The starting design is a 79-residue minibinder that lays its second and third helices, and the loop between them, against an HTH cro/C1-type domain-containing protein from Xanthomonadaceae. All structures and binding effects described here are computed predictions, not experimental measurements.

Target sequence: MSDERQQFSQRLAEAMRTLGYEPRPAVLFRLFNAKYRGRSVSFQTTSRWLNGHSMPEQDKLQVLAALFGIEPQVLRFGKDSKHRVAETQAAWPSGTGARERQVIEAFLALPPKRRELVGELVKALSKT

Starting binder sequence: SRAELIREARRVRRRLGPPYRAKFAEFIDHLQEILDDDDDDNDDEQLDNIIDLFEMAIEDFEDSPEAQRGLRRILRRLQ

Folding the sequences together gives this model.
């Protein structure tokens, strides 16, 4: 029994209900394909997502998250997931090295005011 | 049966005019995909998916009473 897929299906159904949609394959099929700009998914694909038989690919997860106003990682892993800083490495852009990760982690450890200052510096340098 | 369900759907399709005939062919493709999916514990879940697909199709064919009648006739046999 795939607990991860079942928990995903439950979170997807709850996200749909939160916006007032019935968590039925037909409803998701219409919503998803109206927004997704790639090749349309089949009716059975949306059924498999809602019934806990498959996980969406990353591009499709992004669309689902956007449809229901929830972060992709929350939809994929849940709110009290033990996927902490170490698991965010799976979401790092390809080619992100240990030094880049250390810099980002140090940034996130800064107090809010200092984080804001660093963010403004990065913005200013990016325009150069 | 699976083969009987598809045959009934094709009978309905053959009676439709060109704009609805093509649209109904898409419905049949969706139905075939559900029937071809071979997961464990499928019988009740598969039936629920088929019913959901038929209910969506009845809505999609609101401009074709003939398509709706055919879909509803088949749906009654499923329930």

At the center of the site is the target's F43, surrounded by binder residues H30, I34, D52, L53 and M56. Around this core, acidic binder side chains meet target arginines: D52 and E55 pair with R24, E59 and D60 with R30, and D37 with R48. Each mutant is made from, and compared with, the running best, which at first is the starting design.

The first mutant combines P19A and E33A in helix 2. Binder P19 has no lasting contact with the target, while E33 hydrogen-bonds to target S42 and rests against Q44. The pair is predicted to weaken binding and is dropped. Neither alanine engages the target. Losing the glutamate's contacts is the likeliest cause, although an effect of replacing the proline cannot be excluded.

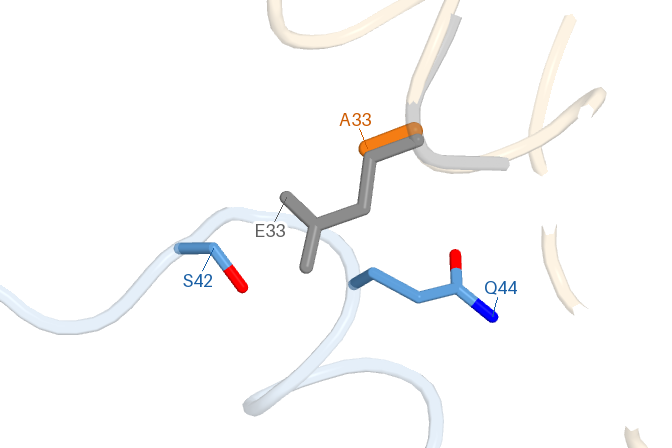
E33A is shown with target S42 and Q44, with the old side chain in gray, the new one in orange and target residues in blue. Dashes in these pictures mark polar contacts in a single prediction; the text follows the consensus of the predictions, so the two can differ.

E45D shortens a helix 3 glutamate that lies against target N51 and H53 and hydrogen-bonds to the histidine. This mutant is expected to be a weaker binder, so E45 stays. The aspartate holds neither partner, suggesting that the same charge is of little use on a side chain one carbon shorter.

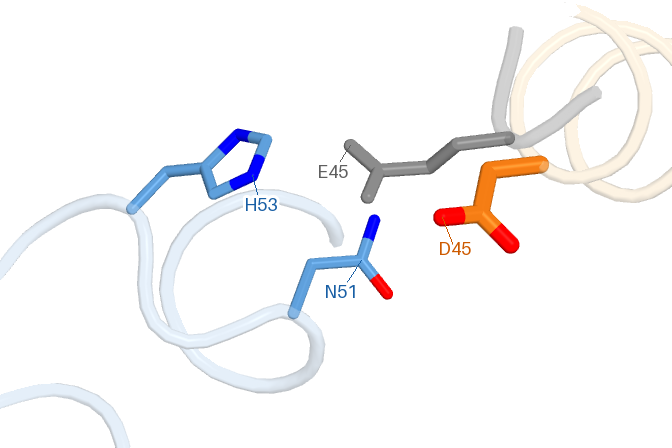
E45D is shown with target N51 and H53.

H30Q replaces a helix 2 histidine that sits against the target's F29 and F43. The mutation is predicted to strengthen binding, and the mutant becomes the running best. Q30 leaves target F29, lies along S42 and F43, and hydrogen-bonds to the F43 backbone. Elsewhere, binder I34 gains contact with target Q44, while binder E55 loses its salt bridge to R24. The flexible amide probably helps by satisfying a backbone polar group beside the hydrophobic core.

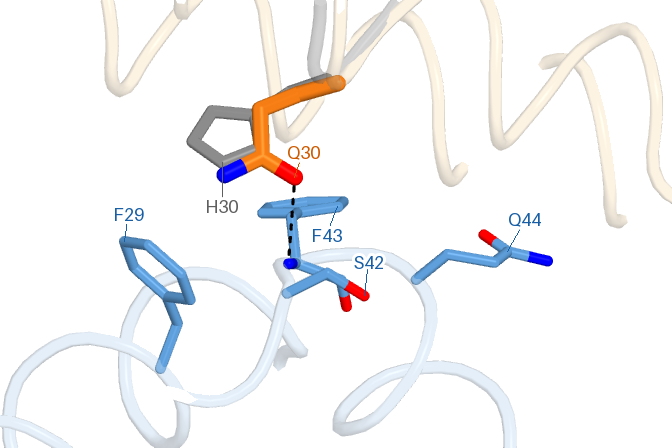
H30Q is shown with target F29, S42, F43 and Q44.

With Q30 carried forward, I28V trims a helix 2 residue that has no regular contact with the target. Predicted binding is essentially unchanged, and I28 is retained. The valine also stays out of the interface, which likely explains the indifference.

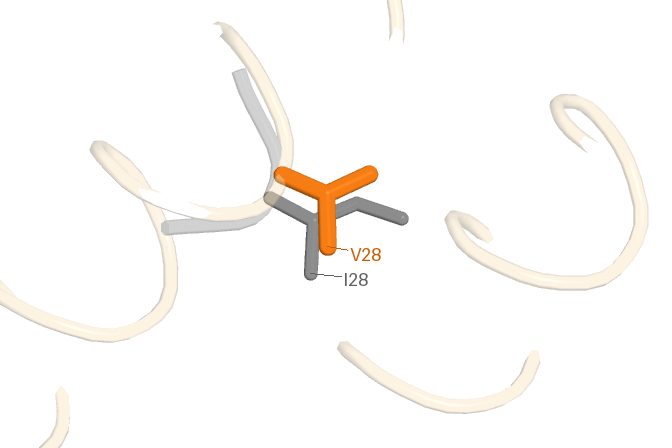
I28V is shown, with no target residue near enough to draw.

D52E and E55K come together in helix 3. Binder D52 forms a salt bridge with target R24, hydrogen-bonds to the A26 backbone and touches A26 and F43, whereas E55 now only grazes R24. The mutant is expected to bind about as well as the running best and is not adopted. E52 preserves the aspartate's interactions, K55 finds no partner, and binder N49 gains a hydrogen bond to target Q44. Position 52 appears to accept a longer side chain if the carboxylate remains.

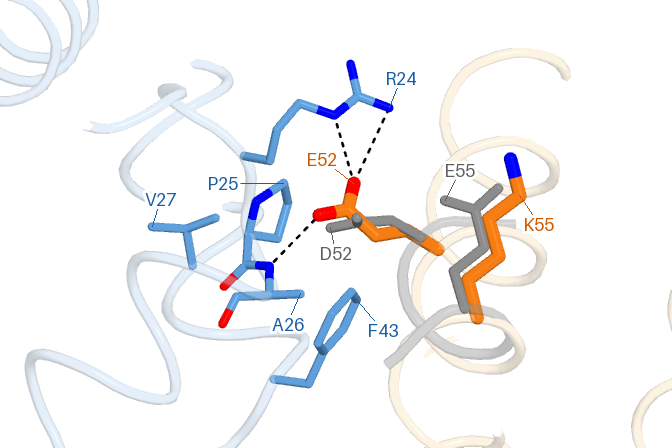
D52E and E55K are shown with target R24, P25, A26, V27 and F43.

E45D is now tried alongside Q30, where the binder's glutamate touches target N51 and hydrogen-bonds to H53. Weaker binding is again predicted, and the mutation is discarded. As before, the aspartate loses these contacts, supporting the idea that this position needs reach.

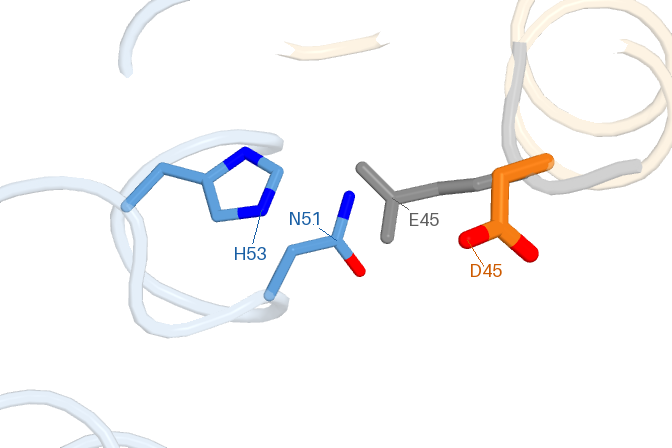
E45D is shown in the Q30 design, with target N51 and H53.

L53V alters a helix 3 leucine that leans on target F43. The result is expected to be a weaker binder, and leucine is kept. Valine still touches the ring, and binder E59 adds contact with target R30, so the contacts alone do not explain the loss. A shorter, beta-branched side chain may fill the space less well or make the helix less stable.

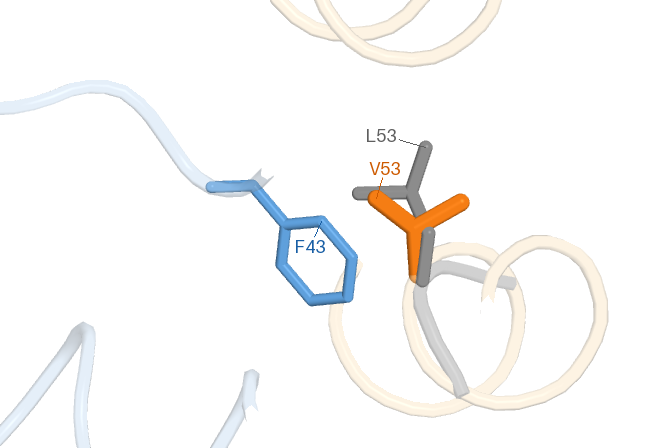
L53V is shown with target F43.

In the binder's loop, D40N removes the charge from a residue with no steady partner on the target. The prediction shows no appreciable change in binding, and the running best stands. Binder E45 picks up packing against target H53, but N40 itself remains unengaged, so this charge seems to matter little.

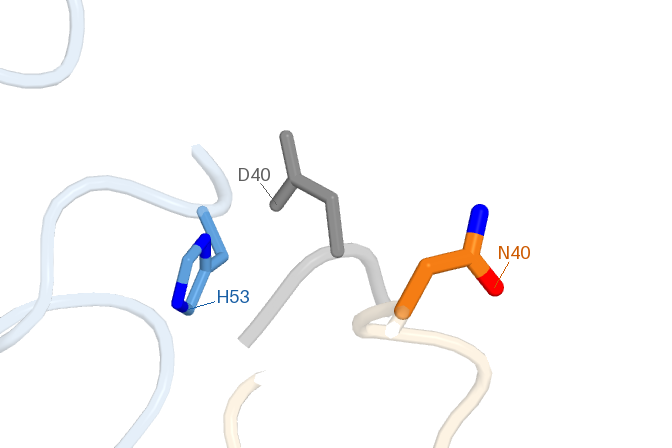
D40N is shown with target H53.

The next mutant pairs D37Q in the loop with M56W in helix 3. Binder D37 hydrogen-bonds to target Q44 and forms a salt bridge with R48. M56 nestles among target A26, F29, R30 and F43, with a backbone hydrogen bond to R30. Together the mutations are predicted to weaken binding greatly, and both are rejected. No reliable bound arrangement emerges, so new contacts cannot be described. Tryptophan may be too bulky and glutamine cannot form the salt bridge, but their effects cannot be separated.

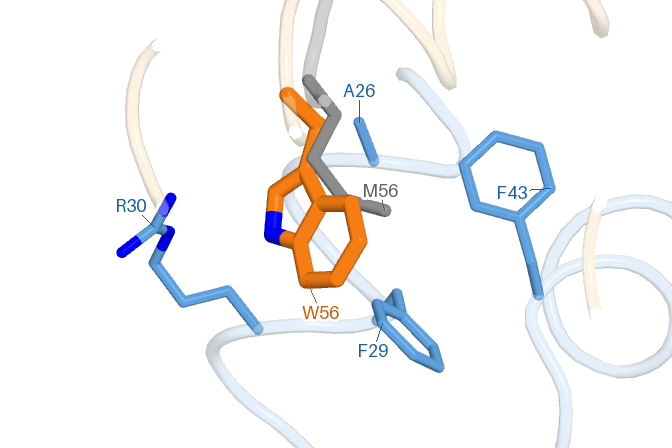
M56W is shown with target A26, F29, R30 and F43.

I34L rearranges a helix 2 side chain that touches target F43 and Q44. Predicted binding stays level, and I34 remains. Leucine keeps both contacts, binder E33 gains a backbone hydrogen bond to target Q44, and binder N49 switches its hydrogen bond from target S47 to N51. Either hydrophobic shape appears to fit here.

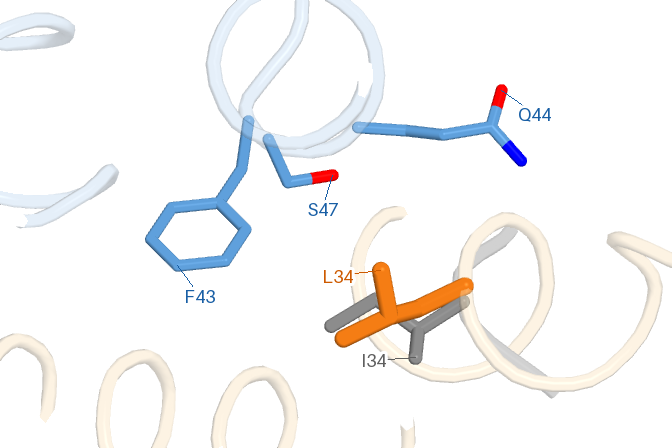
I34L is shown with target F43, Q44 and S47.

M56L changes only the methionine lying among target A26, F29, R30 and F43. It is predicted to weaken binding and is set aside. Leucine touches the same residues, but the backbone hydrogen bond to R30 disappears. Methionine's slender, flexible chain may settle into this patch in a way that a branched one cannot.

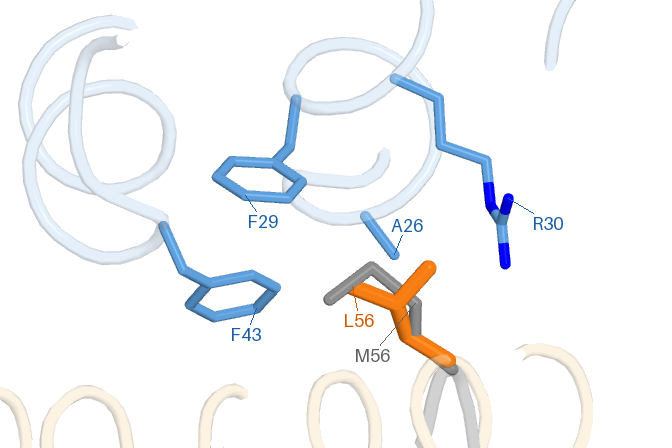
M56L is shown with target A26, F29, R30 and F43.

D41N neutralizes a binder loop aspartate that makes no persistent target contact. The mutant is expected to be neither stronger nor weaker, and it is not carried forward. The asparagine is equally detached, so this charge is probably dispensable.

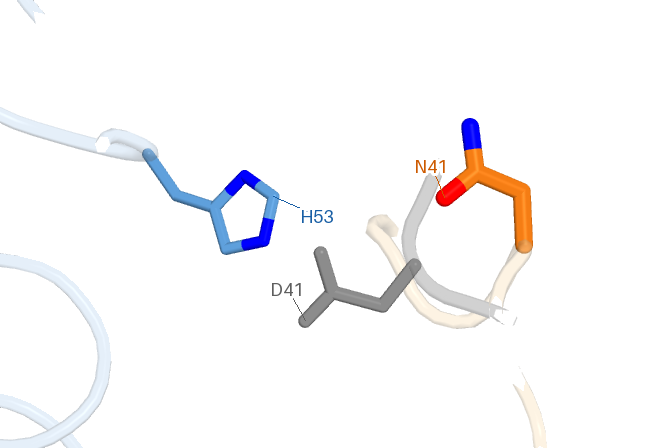
D41N is shown with target H53.

D52Y puts an aromatic ring in place of the aspartate that pairs with target R24, bonds to the A26 backbone and touches F43. A far weaker binder is expected, so D52 stays. Tyrosine touches R24 and F43 and hydrogen-bonds to the arginine, and binder E45 gains a hydrogen bond to target N51. However, the salt bridge and the backbone bond are gone. Glutamate preserved both, which points to the carboxylate as the important feature.

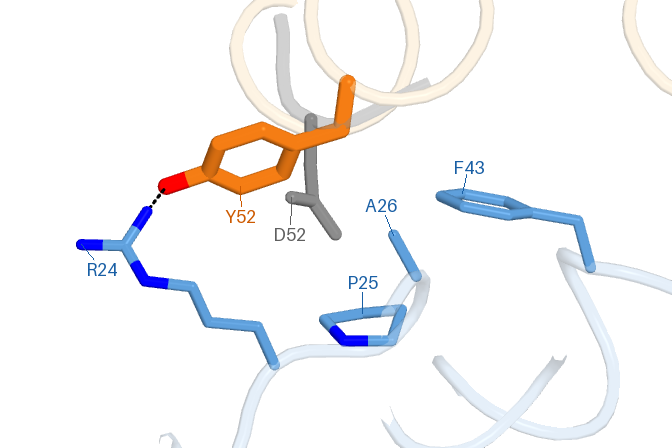
D52Y is shown with target R24, P25, A26 and F43.

Q30L is combined with the loop mutation D39T. Binder Q30 lies along target S42 and F43 and bonds to the F43 backbone, while D39 only brushes target R48 and H53. Predicted binding falls sharply, and neither mutation is kept. L30 contacts target F29 instead, and T39 has no partner. Binder M56 loses its packing against F43, as does E33 against Q44, although E55 regains its salt bridge to target R24. Leucine's inability to form the side chain's hydrogen bond is a plausible cause, but D39T may contribute.

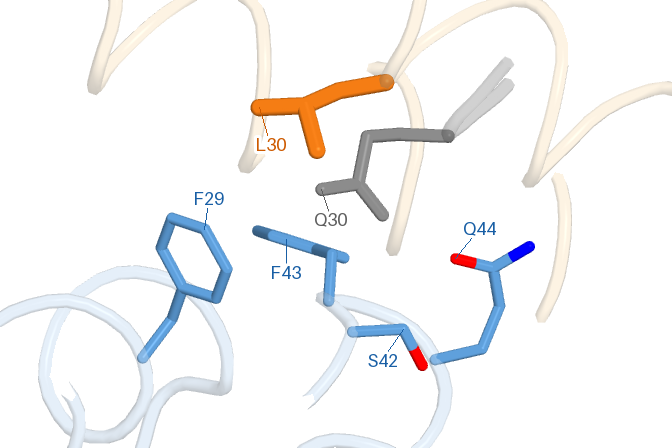
Q30L is shown with target F29, S42, F43 and Q44.

E55I and M56I change neighbors in helix 3, one skimming target R24 and the other seated among A26, F29, R30 and F43. This mutant is expected to be a much weaker binder and is discarded. I55 makes no lasting contact, and I56 lets go of R30. Binder D52 loses its bond to the target's A26 backbone, E45 trades its hydrogen bond from target H53 to N51, and N49 comes against F43. Adjacent beta-branched residues may disturb how the helix sits, though neither can be blamed alone.

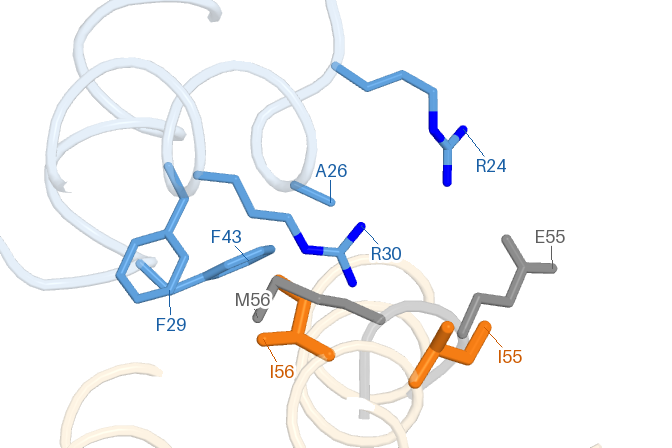
M56I and E55I are shown with target R24, A26, F29, R30 and F43.

E33N and D52G affect both binding helices. Binder E33 contacts target S42 and Q44, and D52 engages target R24, A26 and F43. The combination is predicted to weaken binding severely, leaving the running best in place. N33 scarcely reaches its former partners, G52 retains only a faint touch on F43, and binder I34 loses contact with target Q44. Removing the carboxylate at 52 probably matters, as D52Y suggested, but the shorter residue at 33 and glycine's low helix propensity could add to the loss.

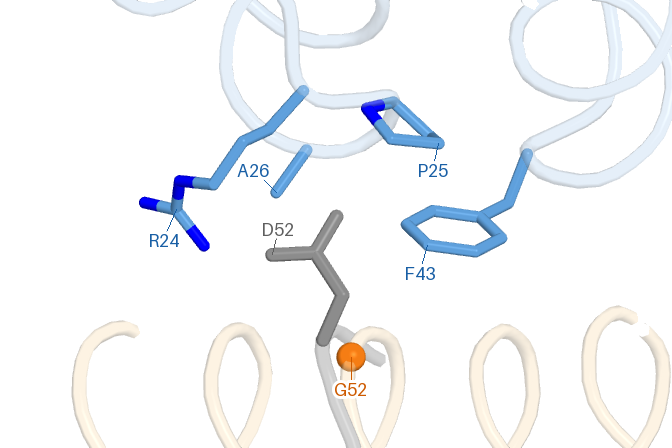
D52G is shown with target R24, P25, A26 and F43.

D40Y in the loop and D43P at the start of helix 3 replace binder aspartates that have no steady target contacts. The pair is predicted to strengthen binding, and this mutant becomes the running best. Y40 hydrogen-bonds to target Q44, while P43 stays off the target. Binder D39 gains a backbone hydrogen bond to target H53, and E45 gains a hydrogen bond to target N51. Tyrosine may span a gap that aspartate and asparagine could not, and proline may steady the start of the helix, but neither mutation is tested alone.

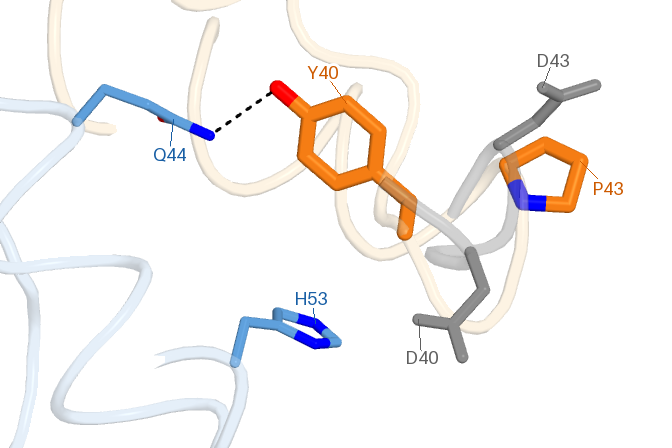
D40Y and D43P are shown with target Q44 and H53, with the old binder laid onto the new pose.

Q46M replaces a helix 3 glutamine that does not engage the target. Predicted binding is about the same, and Q46 is retained. Methionine finds no partner either, which probably accounts for the result. Its neighbor E45 gains packing against target H53 but loses the hydrogen bond to N51.

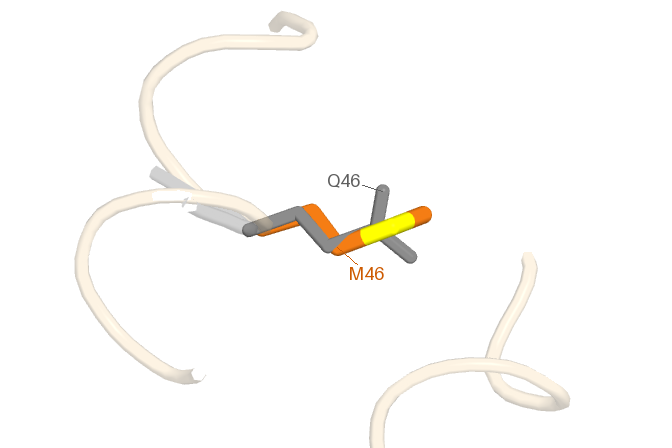
Q46M is shown, with no target residue near enough to draw.

The best design overall carries H30Q, D40Y and D43P. It is expected to be a stronger binder than the starting design, and its interface is predicted with confidence.

Final binder sequence: SRAELIREARRVRRRLGPPYRAKFAEFIDQLQEILDDDDYDNPDEQLDNIIDLFEMAIEDFEDSPEAQRGLRRILRRLQ

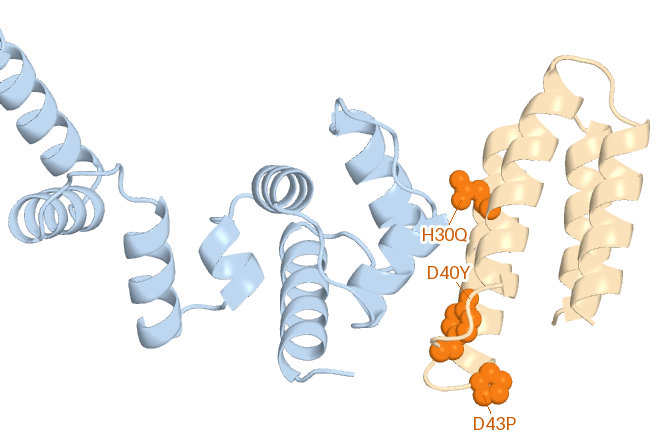
The whole final complex is shown with the target in pale blue, the binder in pale orange and the side chains that differ from the start as orange spheres.

For this target, the predictions favor a closely fitted hydrophobic core around its F43, with methionine at binder position 56, leucine at 53, and isoleucine or leucine at 34. Beside that core, they favor polar groups that reach the target's backbone: glutamine at 30 for F43, and a carboxylate at 52 for A26, where it also pairs with R24. At the rim, long glutamates are preferred at binder position 33, facing target S42 and Q44, and at 45, facing N51 and H53. Tyrosine at 40 and proline at 43 are favored as a pair. The best design also meets target R48 with D37 and D39, and target R30 with E59 and D60, although no mutant isolates these contributions.

The predictions argue against shortening binder positions 45 or 53, removing the carboxylate at 52, or substituting leucine at 56. Evidence from paired mutations also discourages a short residue at 33, leucine at 30, and isoleucine or tryptophan at 56. Conservative changes at positions that stay clear of the target leave predicted binding much as it was.